Q: The target is an AhpD-like protein from Nectriaceae.

Target sequence: MSQPSEKLLLGAQMTQKFLGEEILERIQETSRNDLPTQIGSEYIAEVCFSSYARPELQFRERSLMNIAMMIALNRGPELRIHVEAGLRNGLTQEQICEACRHAMIYCGVPAGRDALAAASDIFATVEARTKKGNSAKLA

Starting minibinder sequence: SEFGRTLEYLRPRIRRAMKAAKREGGDNEDVRNDVKDRETKVVSARLGRLPTLREFNEFAKFANRLERE

Here is the predicted structure of the unmutated complex.
């Protein structure tokens, strides 16, 4: 198990800032409470998300890159997370769609089509959550 | 646990900080996260060490609940 460290804490803080409370809570709610899951989440926080504190790229720019890489690697579940994080971090639906379209040039039409379908699902899901939240506040 | 007792000891302070963040920033997560980062330093100082990832996640959930109470 990883020892507490400044890098791990920074990574945990960046994870919360990059993904936001809603996405992070959903991931945590569906995560197992066992050694493999703990190892993965600690390493991701410590080495992946700690790098997000570097100032050279904003979260919005990182989201755009992450979307492109997840398309190229054919990582559907991770693509969906980063589409949602992208919206949260300032990408518009139009910008996300353009990223998927651009990816067709280098990743092929089927990969880009799958990415657009994933975006469609996420846009609908996020819009539905927004309407539910607004209705609860008005009630 | 030692972490749990630390959070309960600091509960009134954390609640005040989170409520103040809500008044100033509303639903702005950046404001809320900045407050959680500052309160993490206070928690760590009282605990005498940095929190683990699990402990930080527990703290973040605890702080969010106090904001809503």
């Amino acid at each position: 198990m990883s020892q507490p460290s400044e890098k791990l804490l920074l990574g945990a803080q960046m994870t919360q800032k990059f993904l936001g409370e809603e996405i992070l809570e959903r991931i945590q709610e569906t995560s197992r409470n066992d050694l493999p899951t703990q190892i993965g989440s600690e390493y991701i926080a410590e080495v992946c998300f700690s790098s997000y504190a570097r100032p050279e790229l904003q979260f919005r720019e990182r989201s755009l890159m992450n979307i492109a890489m997840m398309i190229a690697l054919n990582r559907g579940p991770e693509l969906r997370i980063h589409v949602e994080a992208g919206l949260r971090n300032g990408l518009t639906q139009e910008q996300i769609c353009e990223a998927c379209r651009h990816a067709m040039i280098y990743c092929g039409v089927p990969a880009g089509r799958d990415a657009l379908a994933a975006a469609s699902d996420i846009f609908a899901t996020v819009e539905a959550r927004t309407k539910k939240g607004n209705s609860a506040k008005l009630a | 646990s030692e972490f749990g007792r630390t959070l309960e000891y600091l509960r009134p302070r954390i609640r005040r900080a989170m409520k103040a963040a809500k008044r100033e920033g509303g639903d702005n997560e950046d404001v809320r996260n900045d407050v959680k980062d500052r309160e993490t330093k206070v928690v760590s100082a009282r605990l005498g060490r940095l929190p683990t990832l699990r402990e930080f996640n527990e703290f973040a959930k605890f702080a969010n609940r106090l904001e809503r109470e």

A: All structures and binding outcomes here are predictions from computed models, not measurements.

Q: What's the likely effect of T40I+R54Q?

A: Likely a gain in binding over the starting design. On the binder's second helix, Ile40 rests against target Leu9, as threonine does. On its third helix, Gln54 keeps arginine's faint contact with target Asn33 and also grazes target Gln38. A nonpolar isoleucine may suit the leucine better, but the contacts change little and neither swap is tested alone. Both go into the running best.

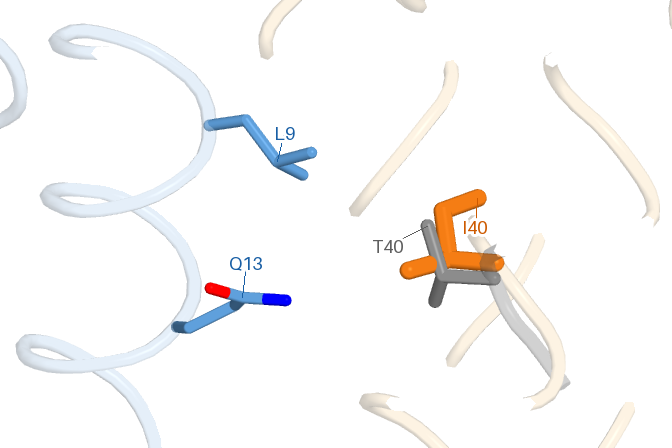
T40I is shown near target Leu9 and Gln13, with the old side chain gray, the new one orange and the target's residues blue. Dashes in these pictures mark polar contacts in a single prediction; only those that persist from model to model count as bonds in the text.

Q: True or false: D37S+L53Y+N57Q is predicted to bind less tightly than the running best.

A: True, it is predicted to bind far less tightly. Asp37, on the binder's second helix, hydrogen-bonds to target Gln13 and forms a salt bridge with target Lys17. The short, neutral serine hardly reaches either. On the third helix, Tyr53 keeps leucine's neighbors and adds target Leu8, while position 57 still only brushes target Gln28. Losing the aspartate or crowding position 53 could be responsible, even though binder Asp34 takes over the salt bridge.

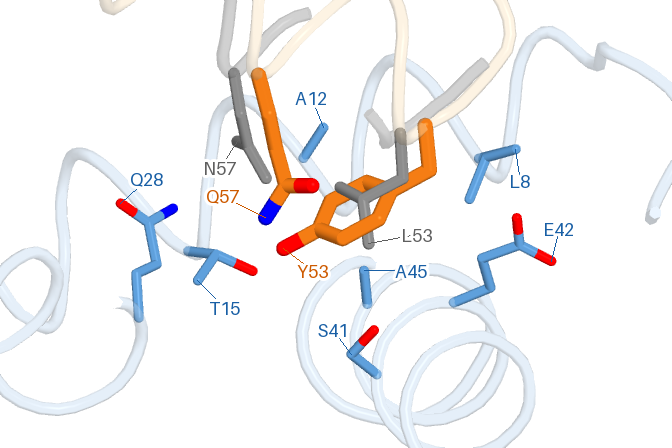
L53Y and N57Q are shown with target Leu8, Ala12, Gln28, Ser41, Glu42 and Ala45.

Q: Can you tell me whether R32N+N64V improves the predicted affinity?

A: No, predicted affinity drops. Arg32, on the binder's second helix, pairs with the negative charge of target Glu21, whereas Asn32 finds no lasting partner. Binder Glu29 loses its contacts with Glu21 too. Val64, on the third helix, sits against that glutamate more closely than asparagine does, but a nonpolar contact probably cannot replace the lost polar ones.

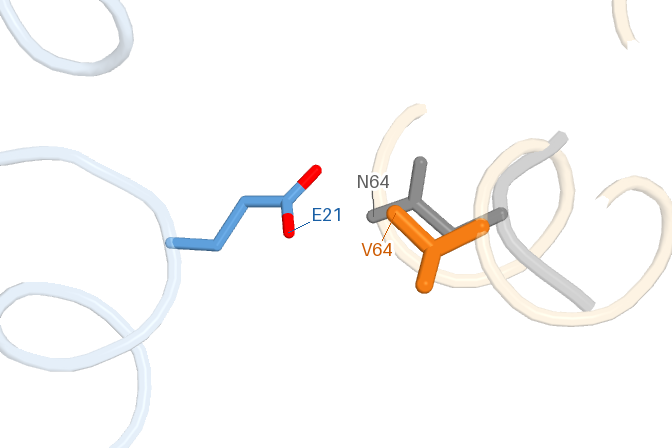
N64V is shown beside target Glu21.

Q: What's the likely effect of I40V+L50R?

A: Likely no real change in binding, so the running best stays. The smaller Val40 only grazes target Leu9. In the binder's loop, Leu50 lies against target Ser5 and Glu6. Arg50 keeps both, forms a salt bridge with Glu6, and adds hydrogen bonds to target Gln3 and the backbone of target Pro4. The swaps may offset each other, or the new polar bonds may gain little over bonds to water.

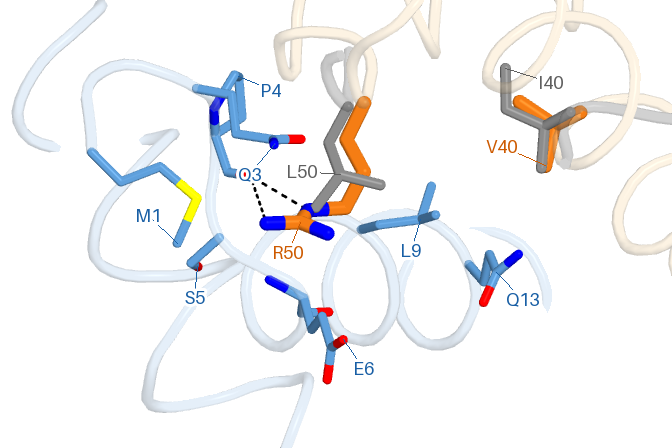
L50R and I40V are shown with target Gln3, Pro4, Ser5, Glu6, Leu9 and Gln13.

Q: True or false: D37W+L53Y+Q54N is expected to bind less tightly than the running best.

A: True, its expected binding is much weaker. Binder Trp37 lies against target Leu9 and Gln13 but lacks aspartate's hydrogen bond and salt bridge. Binder Tyr53 again adds target Leu8, and Asn54 stays at the margin. Binder Phe56 trades target Gln13 for Gln16. Since this step also combines the loss of Asp37 with L53Y, their effects remain entangled.

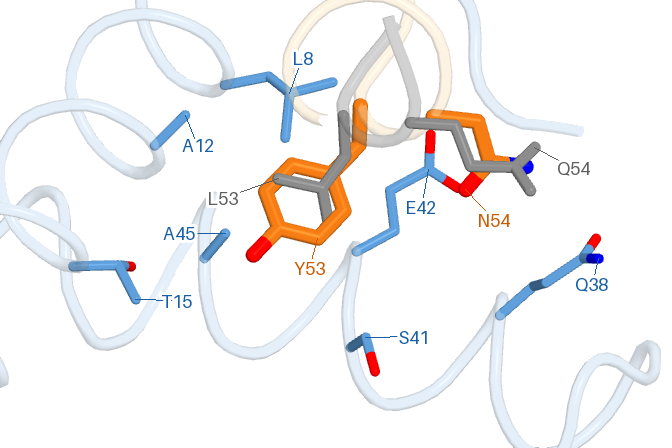
L53Y and Q54N are shown with target Leu8, Ala12, Gln38, Ser41, Glu42 and Ala45.

Q: Does D37N+T52M improve the computed affinity?

A: No, computed affinity drops sharply. Binder Asn37 is about the size of aspartate and still touches target Gln13, but loses the hydrogen bond to it and the salt bridge to target Lys17. In the loop, Met52 keeps threonine's contact with target Pro4 and adds Gln3, and the binder shifts on the target. This loss comes with binder Leu53 intact, which suggests that the charge at 37 matters, though methionine may contribute.

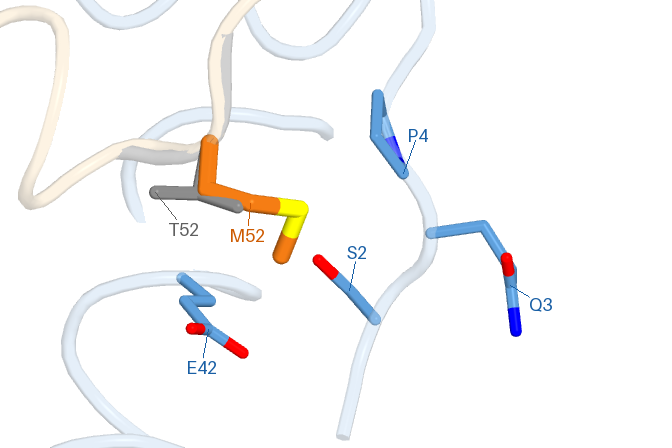
T52M is shown with target Ser2, Gln3, Pro4 and Glu42.

Q: What's the likely effect of L50Y+P51M?

A: Likely a large loss in binding. In the running best, loop residue Leu50 meets target Ser5 and Glu6, and binder Pro51 meets target Leu9. The variant cannot be placed reliably on the target, so its contacts are unknown. Proline restricts the backbone, and replacing it may loosen the loop between the two binding helices.

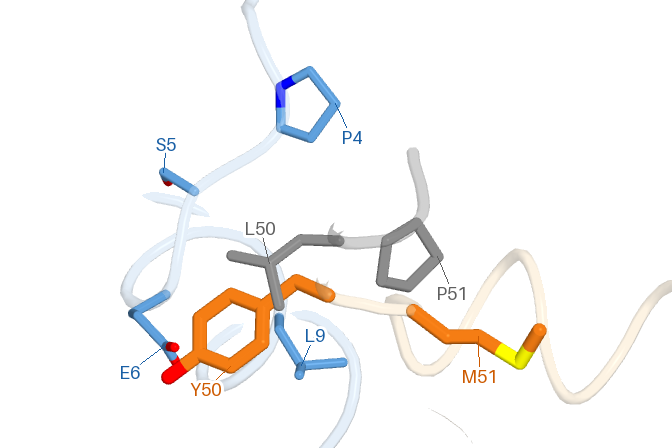
L50Y and P51M are laid onto the earlier design's pose, near target Pro4, Ser5, Glu6 and Leu9.

Q: True or false: E29K+L53S+N57Q is modelled as binding less tightly than the running best.

A: True, modelled binding is far weaker. Glu29, on the binder's second helix, normally forms a salt bridge with target Arg88 and a hydrogen bond to the backbone of target Glu21. Binder Leu53 nestles among target Ala12, Ser41, Glu42 and Ala45, while Asn57 is peripheral. Lysine could repel Arg88, and serine could leave leucine's site underfilled, but there is no dependable bound structure to confirm either.

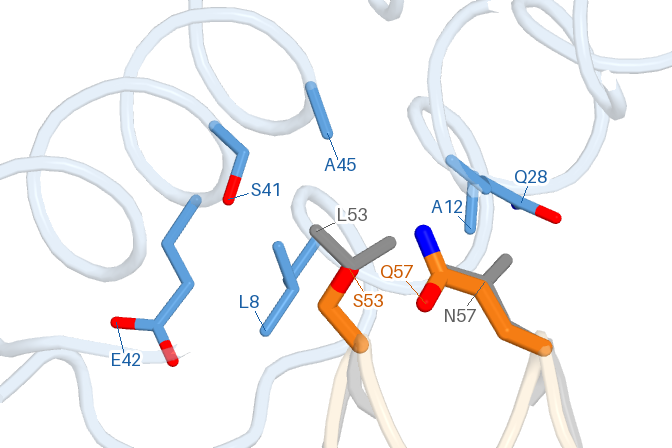
L53S and N57Q are laid onto the earlier design's pose, near target Ala12, Gln28, Ser41, Glu42 and Ala45.

Q: Can you tell me whether R32Q+N57D+N64P improves the predicted affinity?

A: No, predicted affinity falls steeply. Binder Arg32 gives up the charge that pairs with target Glu21, while the two replaced asparagines have only glancing contacts, with target Gln28 and Glu21. The new arrangement is uncertain. Proline lacks the backbone hydrogen that a helix needs for bonding, so Pro64 may also distort the binder's third helix.

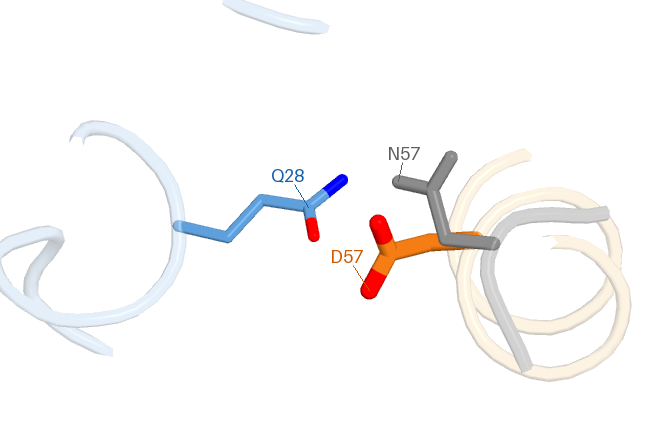
N57D is laid onto the earlier design's pose, beside target Gln28.

Q: What's the likely effect of N33T+K36N+F56D?

A: Likely a major loss in binding. On the binder's second helix, Asn33 hydrogen-bonds to target Gln16 and Lys36 pairs with target Glu21. On its third, Phe56 covers target Leu9, Ala12 and Gln13. No trustworthy placement emerges for the variant. Burying a charged aspartate against that largely nonpolar patch is plausibly costly, but all three swaps disturb existing contacts.

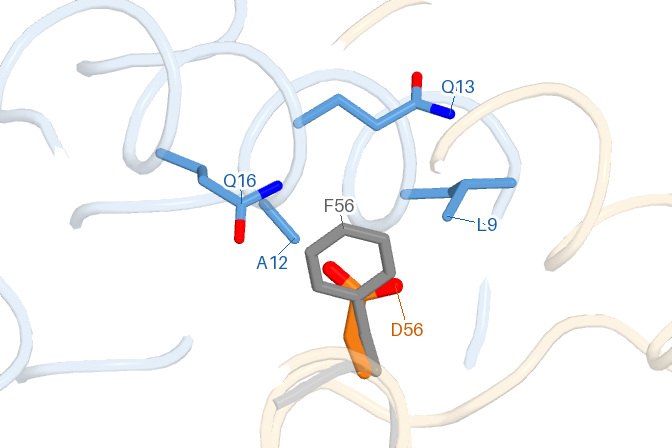
F56D is laid onto the earlier design's pose, near target Leu9, Ala12, Gln13 and Gln16.

Q: True or false: R32N+P51E is predicted to bind less tightly than the running best.

A: True, and the predicted loss is large. The swaps remove binder Arg32, a partner of target Glu21, and binder Pro51, which leans on target Leu9. Where the variant sits is unclear. R32N fares less badly alongside N64V, so either the valine cushions it or replacing the loop proline with glutamate does further harm.

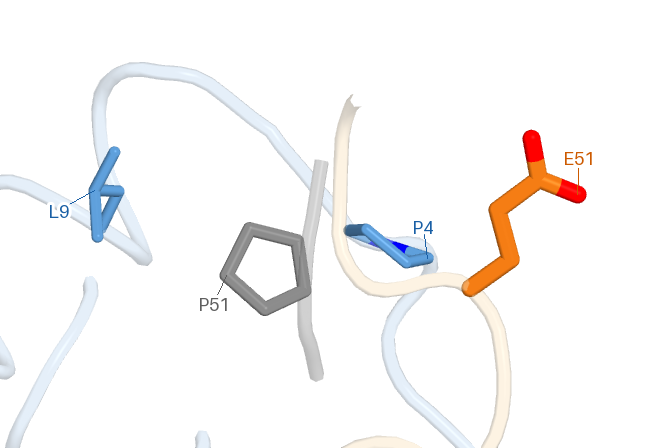
P51E is laid onto the earlier design's pose, near target Pro4 and Leu9.

Q: Does K36P+N64H improve the expected affinity?

A: No, expected affinity is much lower. Binder Lys36 can no longer supply its salt bridge to target Glu21, and proline within the second helix may bend a stretch that carries several other contacts. Binder Asn64 only skims Glu21, and the model is too uncertain to say what histidine does there.

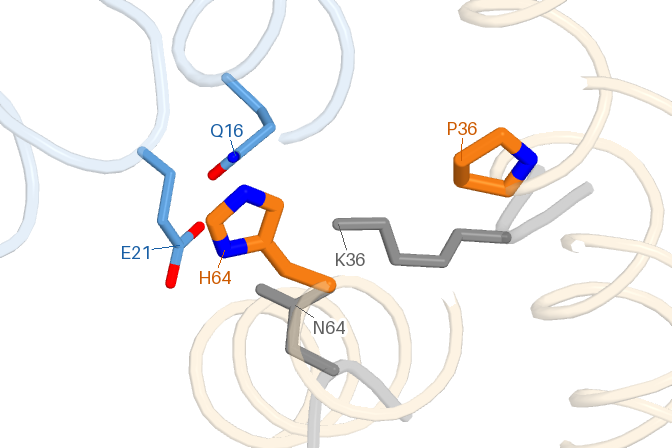
N64H and K36P are shown with target Gln16 and Glu21.

Q: What's the likely effect of E29N+K36Q?

A: Likely a loss in binding. Two charged binder residues become neutral amides, and their salt bridges to target Arg88 and Glu21 disappear. Asn29 only brushes target Arg88, and Gln36 target Gln16. Binder Arg68 picks up Glu21 and binder Lys61 hydrogen-bonds to target Gln28, but these apparently do not make up the difference.

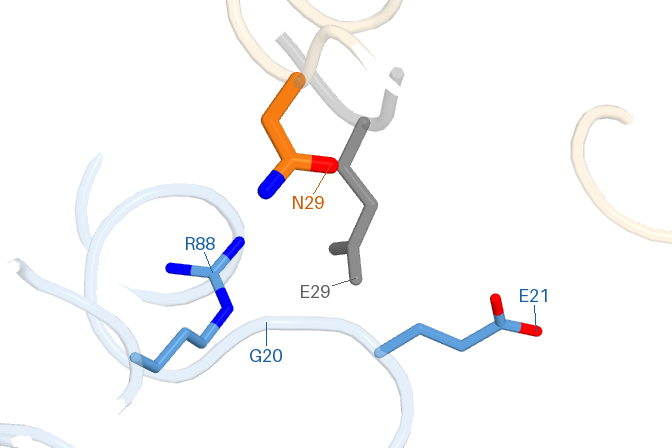
E29N is shown with target Gly20, Glu21 and Arg88.

Q: True or false: K36E+K61L is computed to bind less tightly than the running best.

A: True, computed binding is far weaker. The swap at binder position 36 puts a negative charge where lysine pairs with target Glu21, probably turning attraction into repulsion. Lys61, on the binder's third helix, has just a light contact with target Gln28, though losing it removes another positive charge. The variant's own contacts cannot be assigned with confidence.

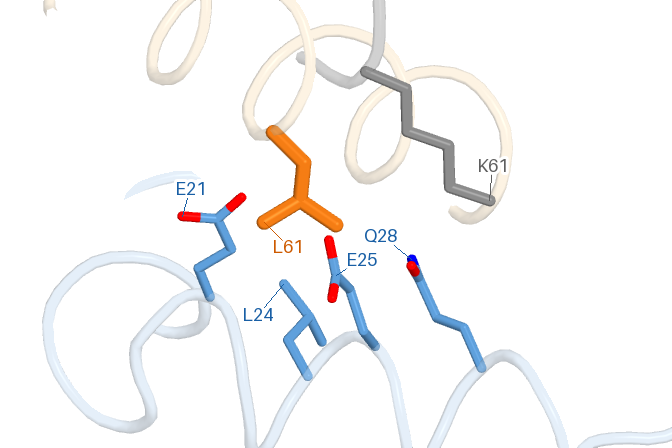
K61L is shown with target Glu21, Leu24, Glu25 and Gln28.

Q: Can you tell me whether N33Q+L50E+A60H improves the predicted affinity?

A: No, predicted affinity drops. Binder Gln33 loses asparagine's hydrogen bond to target Gln16 and its contact with target Lys17, although His60, on the third helix, now bonds to Gln16, which alanine scarcely reaches. Binder Glu50 leaves target Ser5 and Glu6 for Leu9, perhaps repelled by Glu6. Binder Ile40 and Leu53 also lose some packing, so the cause may be spread out.

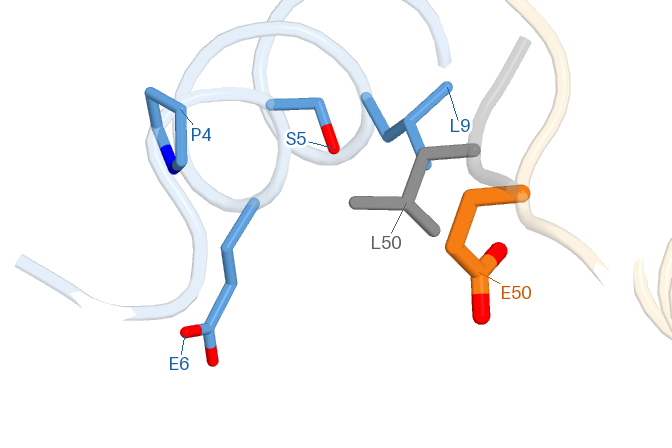
L50E is shown with target Pro4, Ser5, Glu6 and Leu9.

Q: What's the likely effect of D34I+F56L+N57E?

A: Likely a large loss in binding. Binder Asp34 and Asn57 make only slight contacts, with target Lys17 and Gln28, whereas Phe56 spans target Leu9, Ala12 and Gln13. Leucine may be too small to stand in for the ring, but with three swaps and no reliable bound structure, that remains a guess.

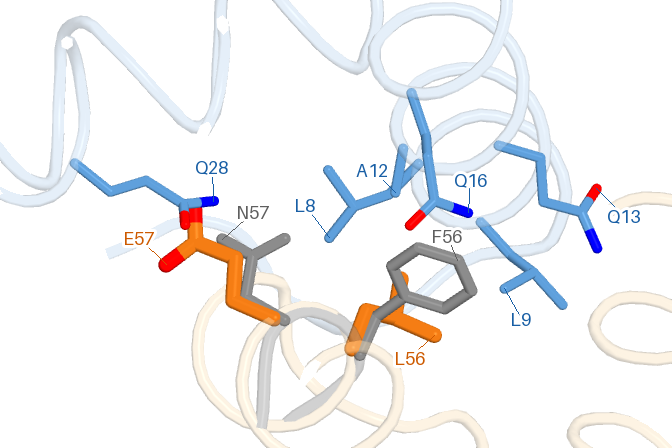
F56L and N57E are laid onto the earlier design's pose, near target Leu9, Ala12, Gln13 and Gln28.

Q: True or false: S44I+N64R is predicted to bind less tightly than the running best.

A: False; it is predicted to bind more tightly. Where binder Asn64 only skims target Glu21, the longer, positive Arg64 lies against it and forms a salt bridge. On the second helix, Ser44 has no steady partner and Ile44 just reaches target Leu9, while binder Ile40 eases away from that leucine. The salt bridge is a plausible cause, though isoleucine may help too. Both swaps join the running best.

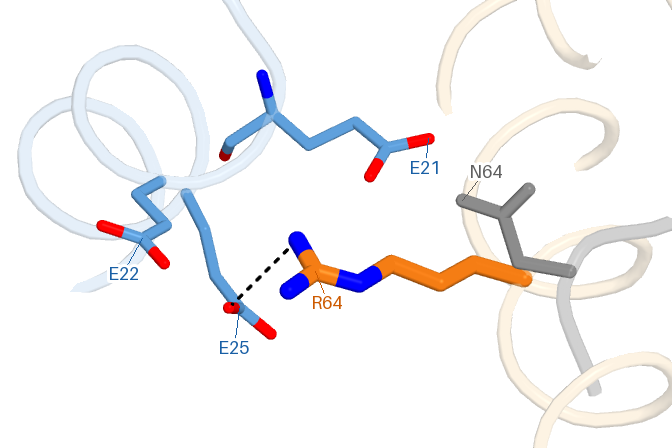
N64R is shown with target Glu21, Glu22 and Glu25.

Q: Does K36Y+F56Y+N57F improve the modelled affinity?

A: Yes, modelled affinity improves. Binder Asn57 hardly meets target Gln28, but Phe57 settles against target Ala12, Thr15, Leu24 and Gln28. Binder Tyr56 keeps the ring's contacts with target Leu9, Ala12 and Gln13 while losing Gln16. Binder Tyr36 rests on that glutamine, giving up lysine's hydrogen bond to it and salt bridge to target Glu21. Salt bridges from binder Arg64 to target Glu21 and binder Asp27 to target Lys137 also go. The added aromatic packing may outweigh those losses, and all three swaps are kept.

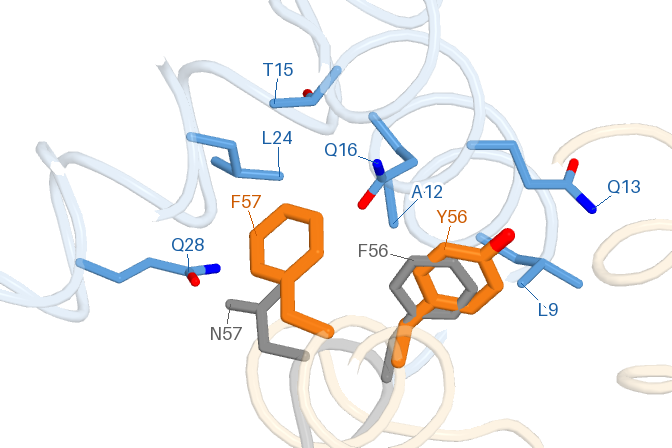
F56Y and N57F are shown with target Leu9, Ala12, Gln13, Thr15, Gln16, Leu24 and Gln28.

Q: Which design is best overall?

A: The one carrying K36Y+T40I+S44I+R54Q+F56Y+N57F+N64R. It is predicted to bind far better than the start, and its interface is modelled with confidence.

Final sequence: SEFGRTLEYLRPRIRRAMKAAKREGGDNEDVRNDVYDREIKVVIARLGRLPTLQEYFEFAKFARRLERE

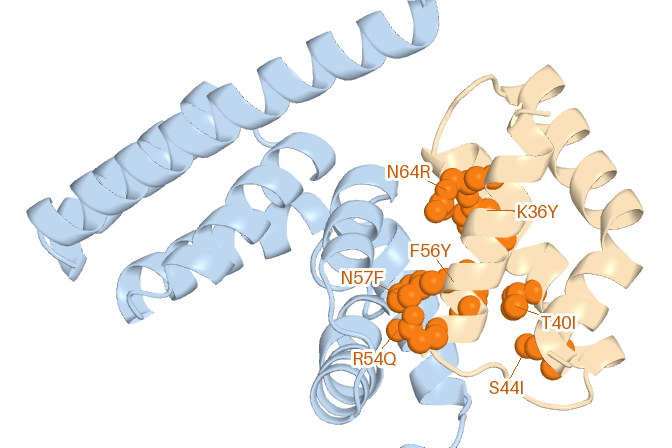
The whole final complex is shown with the target pale blue, the binder pale orange and the side chains that differ from the start as orange spheres.

Q: What does this target want from a binder?

A: The predictions favor nonpolar and aromatic side chains on the binder's third helix: leucine at 53 against target Ala12 and Ala45, a ring at 56 over target Leu9, Ala12 and Gln13, and phenylalanine at 57 reaching target Thr15 and Leu24. Around these, they favor complementary charges, with binder Glu29 facing target Arg88, Arg32 facing target Glu21, and Asp37 facing target Lys17, which binder Asn33 also touches. The best design adds Arg64 beside target Glu21 and Tyr36 against target Gln16, and its loop retains Leu50 and Pro51, though arginine appears tolerated at 50.

The predictions disfavor variants that put proline in the binding helices, replace binder Glu29, Arg32, Asp37, Pro51 or Leu53, remove the ring at 56, or place glutamate at 36 or 50. Every step combines swaps, so these preferences for individual positions are inferences.